# Reading a minibinder's interface with a bacterial phosphopantetheine-binding protein

The starting design is a helical minibinder of 91 residues that rests mainly on its second and third helices against its target, a bacterial phosphopantetheine-binding protein.

Target sequence: MTADDIRQVVLRILGAIAPEADLAGLDPQANLRETLDLDSMDFLNFVIGLHRETGVDVPEADYAKLSTLAGTIDYLAGRGSAAKGGAR

Starting binder: SAIVPLRLLLSTLQEFAKIPEIDKEFTEKLIKKTKLYLNKAEKDPSISDDEILNFIEFIIGKFMYRNRDYFERKYGLRFSKDRFFKGGFNQ

Co-folded model of the target and the binder:
Amino acid sequence: MTADDIRQVVLRILGAIAPEADLAGLDPQANLRETLDLDSMDFLNFVIGLHRETGVDVPEADYAKLSTLAGTIDYLAGRGSAAKGGAR
Amino acid sequence: SAIVPLRLLLSTLQEFAKIPEIDKEFTEKLIKKTKLYLNKAEKDPSISDDEILNFIEFIIGKFMYRNRDYFERKYGLRFSKDRFFKGGFNQ
């Protein structure tokens, strides 16, 4: 998957958990939980959605790496390729 | 149309936010989300009544579960986590 493919997947998942949000202007460096007012259950559903759409399991120790859109894309790009034997 | 019950949800949350036993900070976040969604749904005809009703159920679920101690004590209601976590998006 390209970085743009990953971005589209992540935005689709965010749109499902925060349908009230305007994601078109989302700052990739802004904190997702604060910007979208995600509670702890929303964040867990985000992680579940990432696994469902990308196959990537995110351990709790790595949740901090998903604090921004850019960080989430980078995390998935580094890990999604491992399941298919691809290089970073 | 499901816009009417969405407006009712907003008014209901605003009244509950005044009750001392209700988690005001959490409820104000739900009020903000509901206002944003109402504005979006009023402007976007592609948002179906079913989507609006799903949002309403989702917000009500969050609200009542967060404040379950209040509803259990005041009204004798019982809450199941299974209803709020099925489907992977806080359903």

The binder's helix 2 lies along target loops carrying Pro19, Glu20, Asp37 and Asp39. Helix 3 reaches the target's Asp42, helix 4 meets its Met41, and a loop near the binder's end rests beside its Ile17. All structures and binding changes here are a computational model's predictions, not measurements.

Each mutant is compared with the parent sequence, meaning the best design up to that point.

## Helix 2 and the acidic loops

What happens when two binder lysines turn hydrophobic in K40F+K62M? The mutant underperforms badly in silico. In the parent sequence, Lys40 on helix 2 hydrogen bonds to the target backbone at Pro19 and Ala21, while Lys62 on helix 3 forms salt bridges with target Asp39 and Asp42. Neither new side chain can do this, which may be why no reliable binding mode emerges, though the two effects cannot be separated.

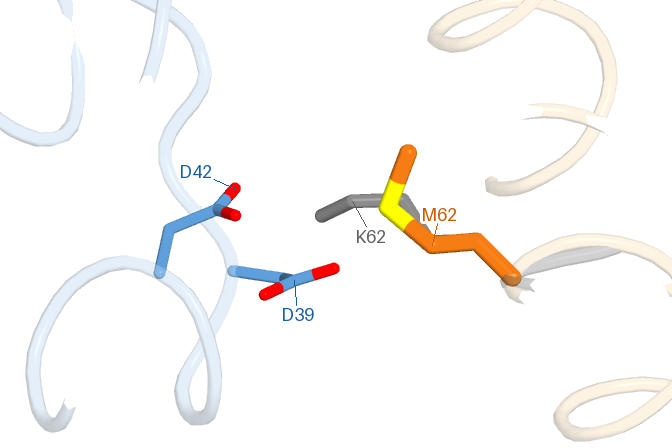
K62M laid onto the parent's pose, with the old side chain in gray, the new one in orange and target Asp39 and Asp42 in blue. Each close-up shows one of several predicted models, with close polar atoms joined by dashes; the text goes by what most predictions agree on, which may be fewer bonds.

How does helix 2 respond to F26M+L36P? This pair underperforms by a wide margin in silico. Binder Phe26 normally lies against target Asp39, and binder Leu36 against target Glu20, but the mutant's placement is uncertain. Proline lacks the backbone NH that a helix uses for hydrogen bonding, so distortion is plausible, although losing the aromatic ring could also matter.

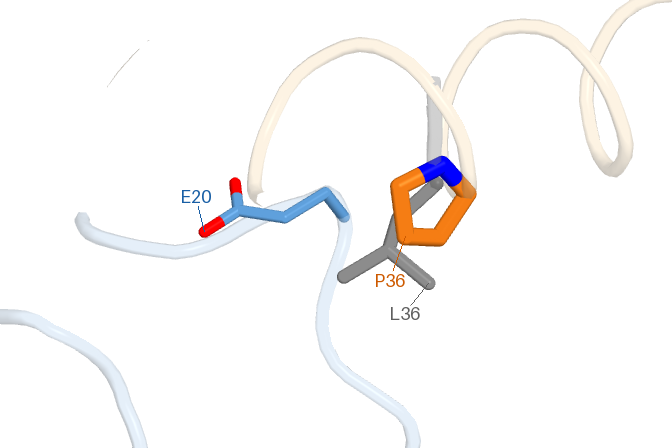
L36P overlaid on the parent's pose, beside target Glu20.

Does K32F, on the same helix, make a difference? In silico, it performs about as well as the parent sequence. Neither the lysine nor the phenylalanine keeps a lasting contact with the target, so there seems to be little to lose or gain in this swap. It is not kept.

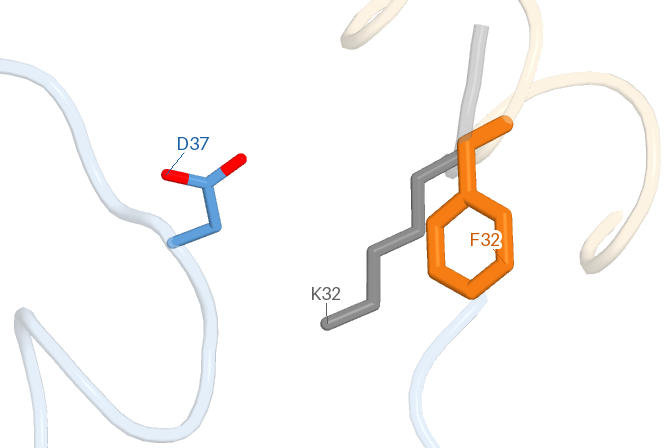
K32F on the binder, shown with target Asp37.

What about a smaller side chain on helix 2, with Y37V? This single substitution underperforms severely in silico. Binder Tyr37 sits against target Pro19 and Glu20, and with valine the binder finds no convincing position. Aromatic rings stack well on proline, and the short, branched valine probably cannot cover the same surface.

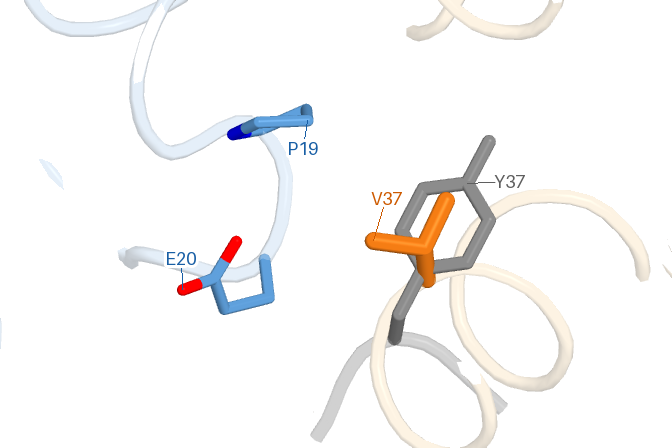
Y37V next to target Pro19 and Glu20.

## The terminal loop and the surface around target Met41

What does F89H do in the loop near the binder's end? It outperforms the starting design in silico and becomes the parent sequence. Binder Phe89 nestles against target Ile13, Ala16, Ile17 and Arg52, whereas the more polar His89 has no persistent partner. The contacts do not explain this gain.

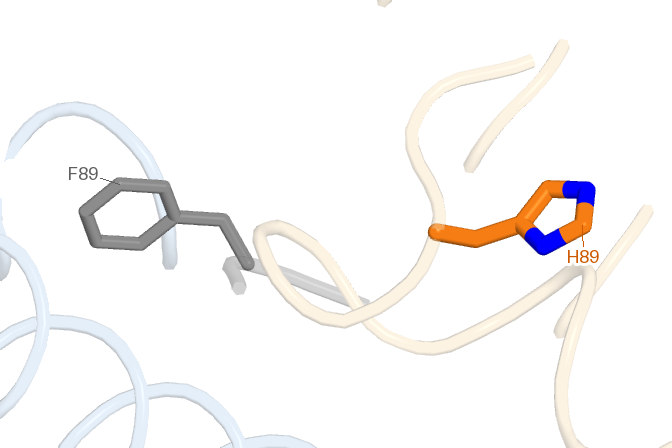
F89H, with the previous binder laid onto the new pose.

How does F58L+K62N fare on helix 3? The result is a mutant that greatly underperforms in silico. Binder Phe58 only grazes target Ile17, Asp42 and Asn45, and its leucine replacement settles against Asn45. Binder Asn62 touches target Met41 and hydrogen bonds to Asn45, but the lysine's salt bridges are gone.

The binder also shifts. Its Lys33 loses hydrogen bonds to the backbone of target Leu36 and Asp37, while new contacts appear, including a salt bridge from binder Lys29 to target Asp37. These apparently fail to compensate.

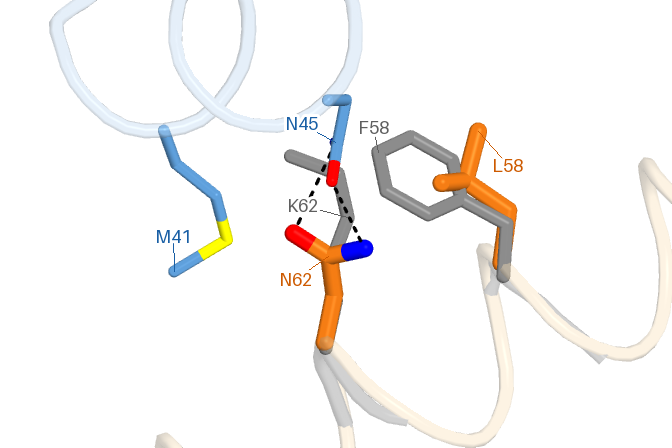
F58L+K62N near target Met41 and Asn45, with the previous binder laid onto the new pose.

What comes of adding positive charge with L36K+F84R? The pair underperforms in silico. Binder Lys36 still leans on target Glu20, as the leucine does, but Arg84 on helix 4 gives up the phenylalanine's light touch on target Met41 and Asn45. The pose shifts, and binder Phe85 comes away from Met41. Extra positive charge is evidently no automatic benefit against an acidic target.

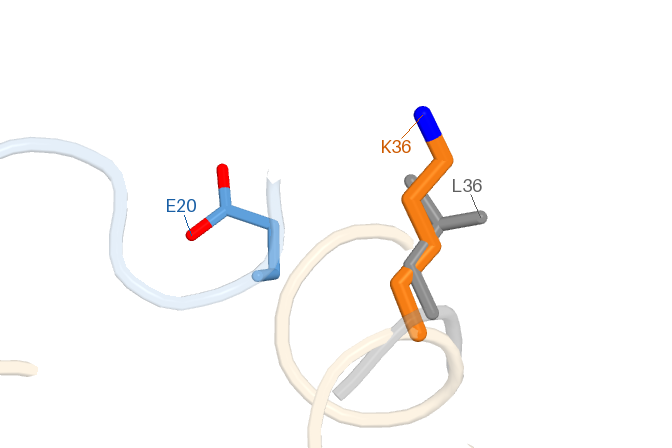
L36K on the binder, beside target Glu20.

And a lysine on helix 4, through F85K alone? In silico, it underperforms dramatically. In the current parent sequence, binder Phe85 covers target Met41, Leu44 and Asn45, and the mutant has no well-defined pose. A likely reason is that a charged group is a poor match for this largely hydrophobic patch.

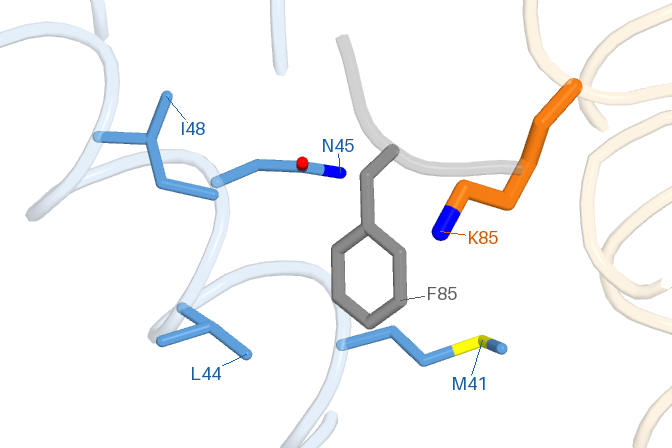
F85K laid onto the parent's pose, with target Met41, Leu44, Asn45 and Ile48.

## Across helices 2, 3 and 4

What if helices 2 and 4 change together, in K33E+L36R+F84A+F85P? The mutant comes out roughly level in silico and is not carried forward. Binder Lys33 loses its salt bridge to target Glu20 and its hydrogen bonds to the target backbone, and none of the four new residues holds a stable contact. The binder adopts a different pose, so the tie says little about whether these positions are dispensable in the original one.

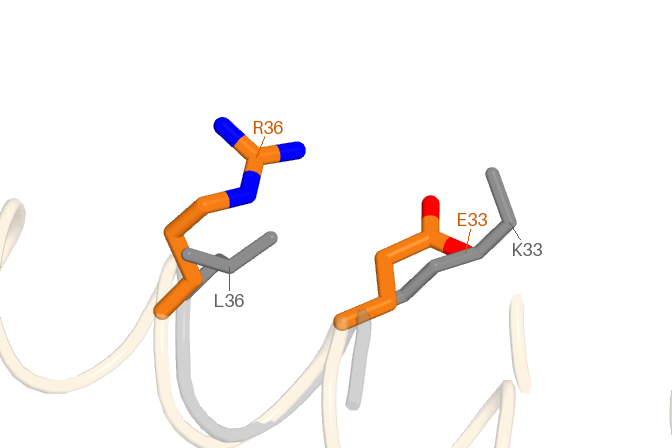
K33E+L36R, with the previous binder overlaid on the new pose.

Where does K33R+L36S+Y37R+K62H lead? It underperforms heavily in silico, and the binder cannot be placed with confidence. The original residues on helices 2 and 3 together engage target Pro19, Glu20, Asp37, Asp39 and Asp42. Losing the ring at binder position 37 and putting a mostly neutral histidine at 62 are both plausible causes, but no single substitution can be blamed.

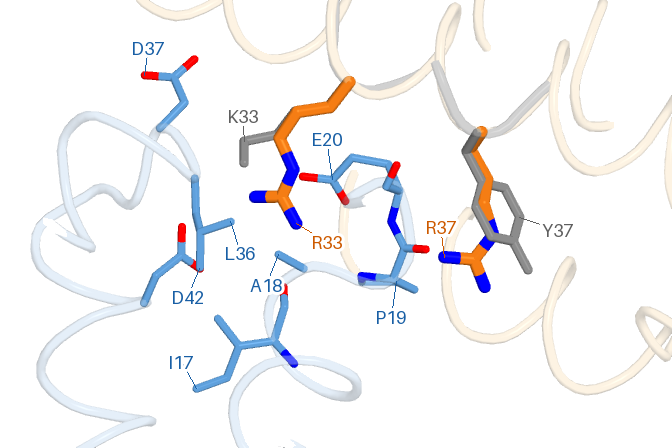
K33R+Y37R laid onto the parent's pose, among target residues including Pro19, Glu20, Asp37 and Asp42.

How do the helix 2 substitutions K29S+K40R compare? They underperform the parent sequence in silico. Binder Lys29 rests on target Asp37, and binder Lys40 bonds to the target backbone at Pro19 and Ala21. The mutant sits differently, with neither replacement steadily engaged. Serine may be too short, and arginine may keep the charge without fitting the backbone geometry.

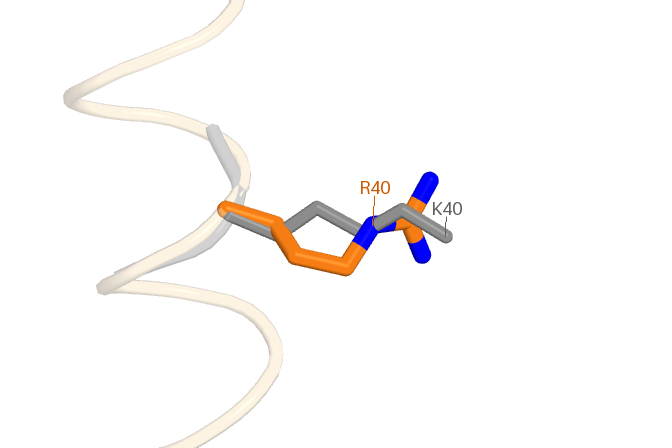
K40R, with the previous binder superimposed on the new pose.

What is the effect of an acid on helix 3, with Y65E? Performance is essentially unchanged in silico, and the parent sequence stays. Binder Tyr65 lies against target Met41, while the glutamate finds no regular partner. The binder again takes a different pose, so this is weak evidence that an acid suits the original site.

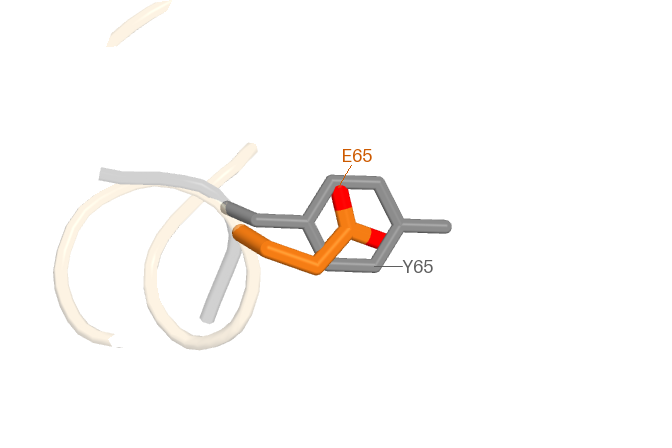
Y65E, with the previous binder laid onto the new pose.

## The binder's aromatic side chains

How does one ring compare with another in F26H? The histidine mutant underperforms sharply in silico. Binder Phe26 on helix 2 presses against target Asp39, and without it no dependable pose is found. Since this substitution stands alone, it suggests that phenylalanine's larger, nonpolar ring matters even beside an acid, consistent with the earlier mutant containing F26M.

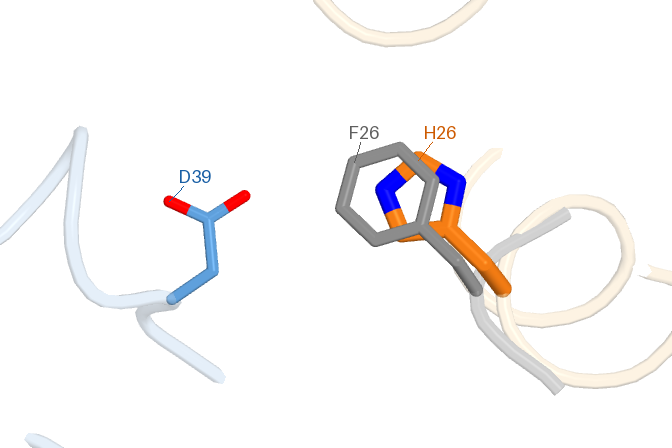
F26H alongside target Asp39.

What follows from the conservative pair Y37F+F85L? It about matches the parent sequence in silico and is not adopted. Binder Phe37 keeps the tyrosine's contacts with target Pro19 and Glu20, which, taken with Y37V, suggests that the ring matters more than the hydroxyl. Binder Leu85 only brushes target Met41, Leu44, Asn45 and Ile48, while binder Lys81 and Lys86 gain contacts with Met41 and Asn45, respectively.

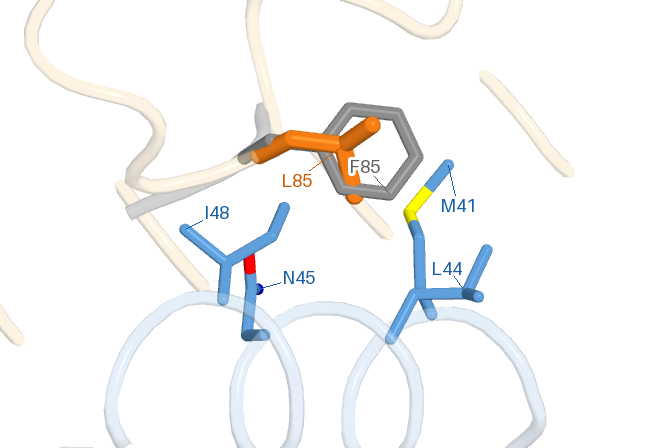
F85L facing target Met41, Leu44, Asn45 and Ile48.

What if the same leucine comes with a helix 3 substitution, as F58Y+F85L? This mutant outperforms by a large margin in silico, and both substitutions enter the parent sequence. Where binder Phe58 makes only glancing contact, Tyr58 fits against target Ile17 and Asp42 and hydrogen bonds to Asp42 and Asn45. Binder Leu85 now rests on target Ile48, binder Lys62 adds packing against Met41 and Asp42, and binder Lys86 meets Asn45.

Because F85L brings no gain alongside Y37F, the tyrosine is the likelier source, though it is never tested alone. Its hydroxyl can both donate and accept hydrogen bonds, which suits a neighboring carboxylate and amide.

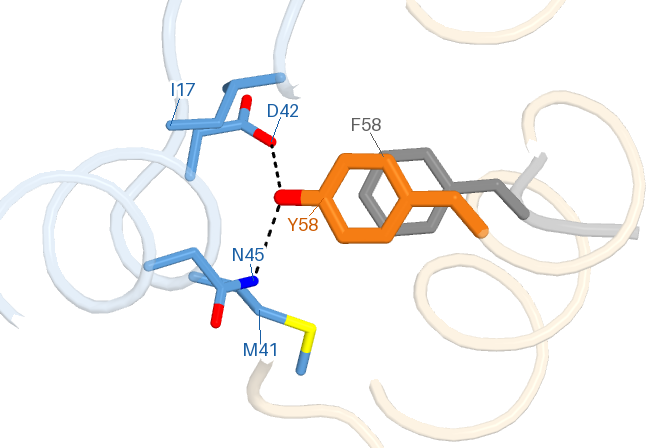
F58Y with target Ile17, Met41, Asp42 and Asn45.

## The margins of helices 2 and 3

What does K32R+I59M+R66Q+E72L bring? The combination outperforms in silico, and all four substitutions are carried forward. None of the original residues contacts the target consistently. Now binder Arg32 on helix 2 forms a salt bridge with target Asp37, and binder Gln66 on helix 3 lies against target Met41, while Met59 and Leu72 of the binder remain unengaged.

Elsewhere, binder Phe26 reaches Met41 and binder Lys33 pairs with target Asp42, although Lys62 loses its packing against Asp42 and Lys86 leaves Asn45. Arginine offers a charge pairing that the earlier phenylalanine at 32 cannot, but the gain belongs to the group.

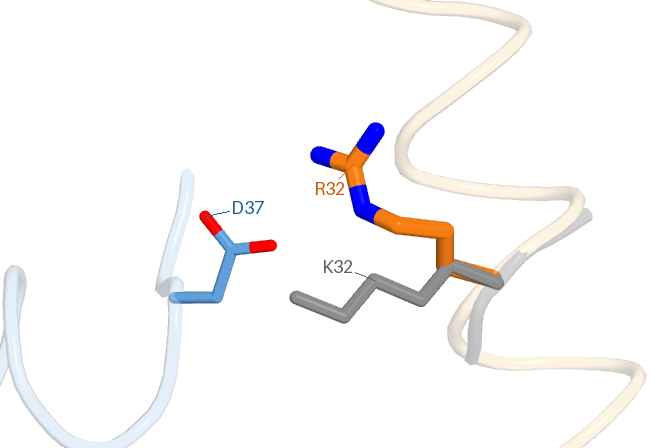
K32R beside target Asp37.

Does trimming a helix 3 side chain with I56V matter? The two designs perform much alike in silico, so isoleucine stays. Neither residue has a sustained contact with the target, and the binder presumably absorbs the loss of one carbon easily.

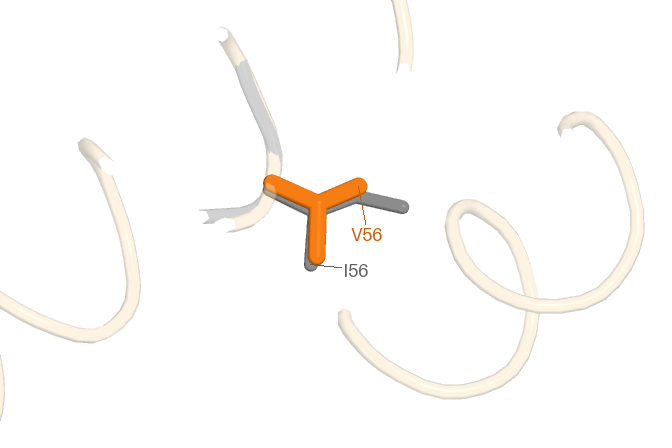
I56V on the binder.

## What this target wants from a binder

The best design overall carries K32R+F58Y+I59M+R66Q+E72L+F85L+F89H. It far outperforms the starting design in silico, and its interface is predicted with confidence.

Final binder: SAIVPLRLLLSTLQEFAKIPEIDKEFTEKLIRKTKLYLNKAEKDPSISDDEILNFIEYMIGKFMYQNRDYFLRKYGLRFSKDRFLKGGHNQ

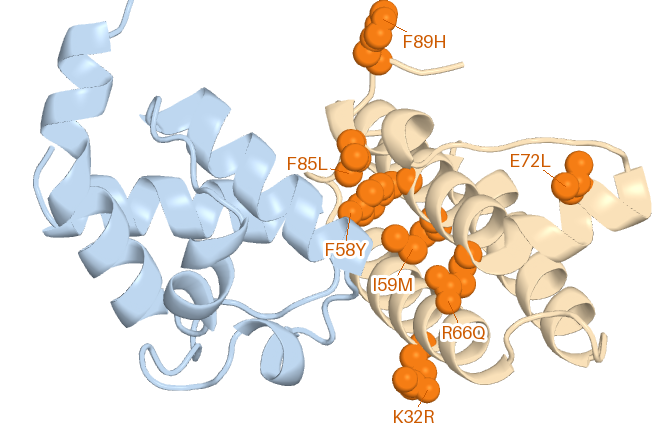
The whole final complex, with the target in pale blue, the binder in pale orange and side chains that differ from the start as orange spheres.

The predictions favor positive side chains placed where they reach the target's acids: binder Lys29 and Arg32 at Asp37, Lys33 at Glu20 and Asp42, and Lys62 at Asp39 and Asp42. Binder Lys40 adds hydrogen bonds to the target's loop backbone. Every mutant replacing Lys40 or Lys62 underperforms in silico, though always with other substitutions present.

They also favor aromatic rings among those charges: phenylalanine at binder position 26, tyrosine or phenylalanine at 37 over target Pro19, and tyrosine at 58 to bond with target Asp42 and Asn45. The target's hydrophobic patch is covered mainly by uncharged side chains, with binder Tyr65, Gln66 and Phe84 around Met41, and Leu85 against Leu44 and Ile48.

The modelled results argue against histidine at binder position 26, valine at 37, lysine at 85 and, less directly, proline within helix 2. The preferred binder keeps its salt bridges and ring packing, and adds polar groups where the target offers a partner within reach.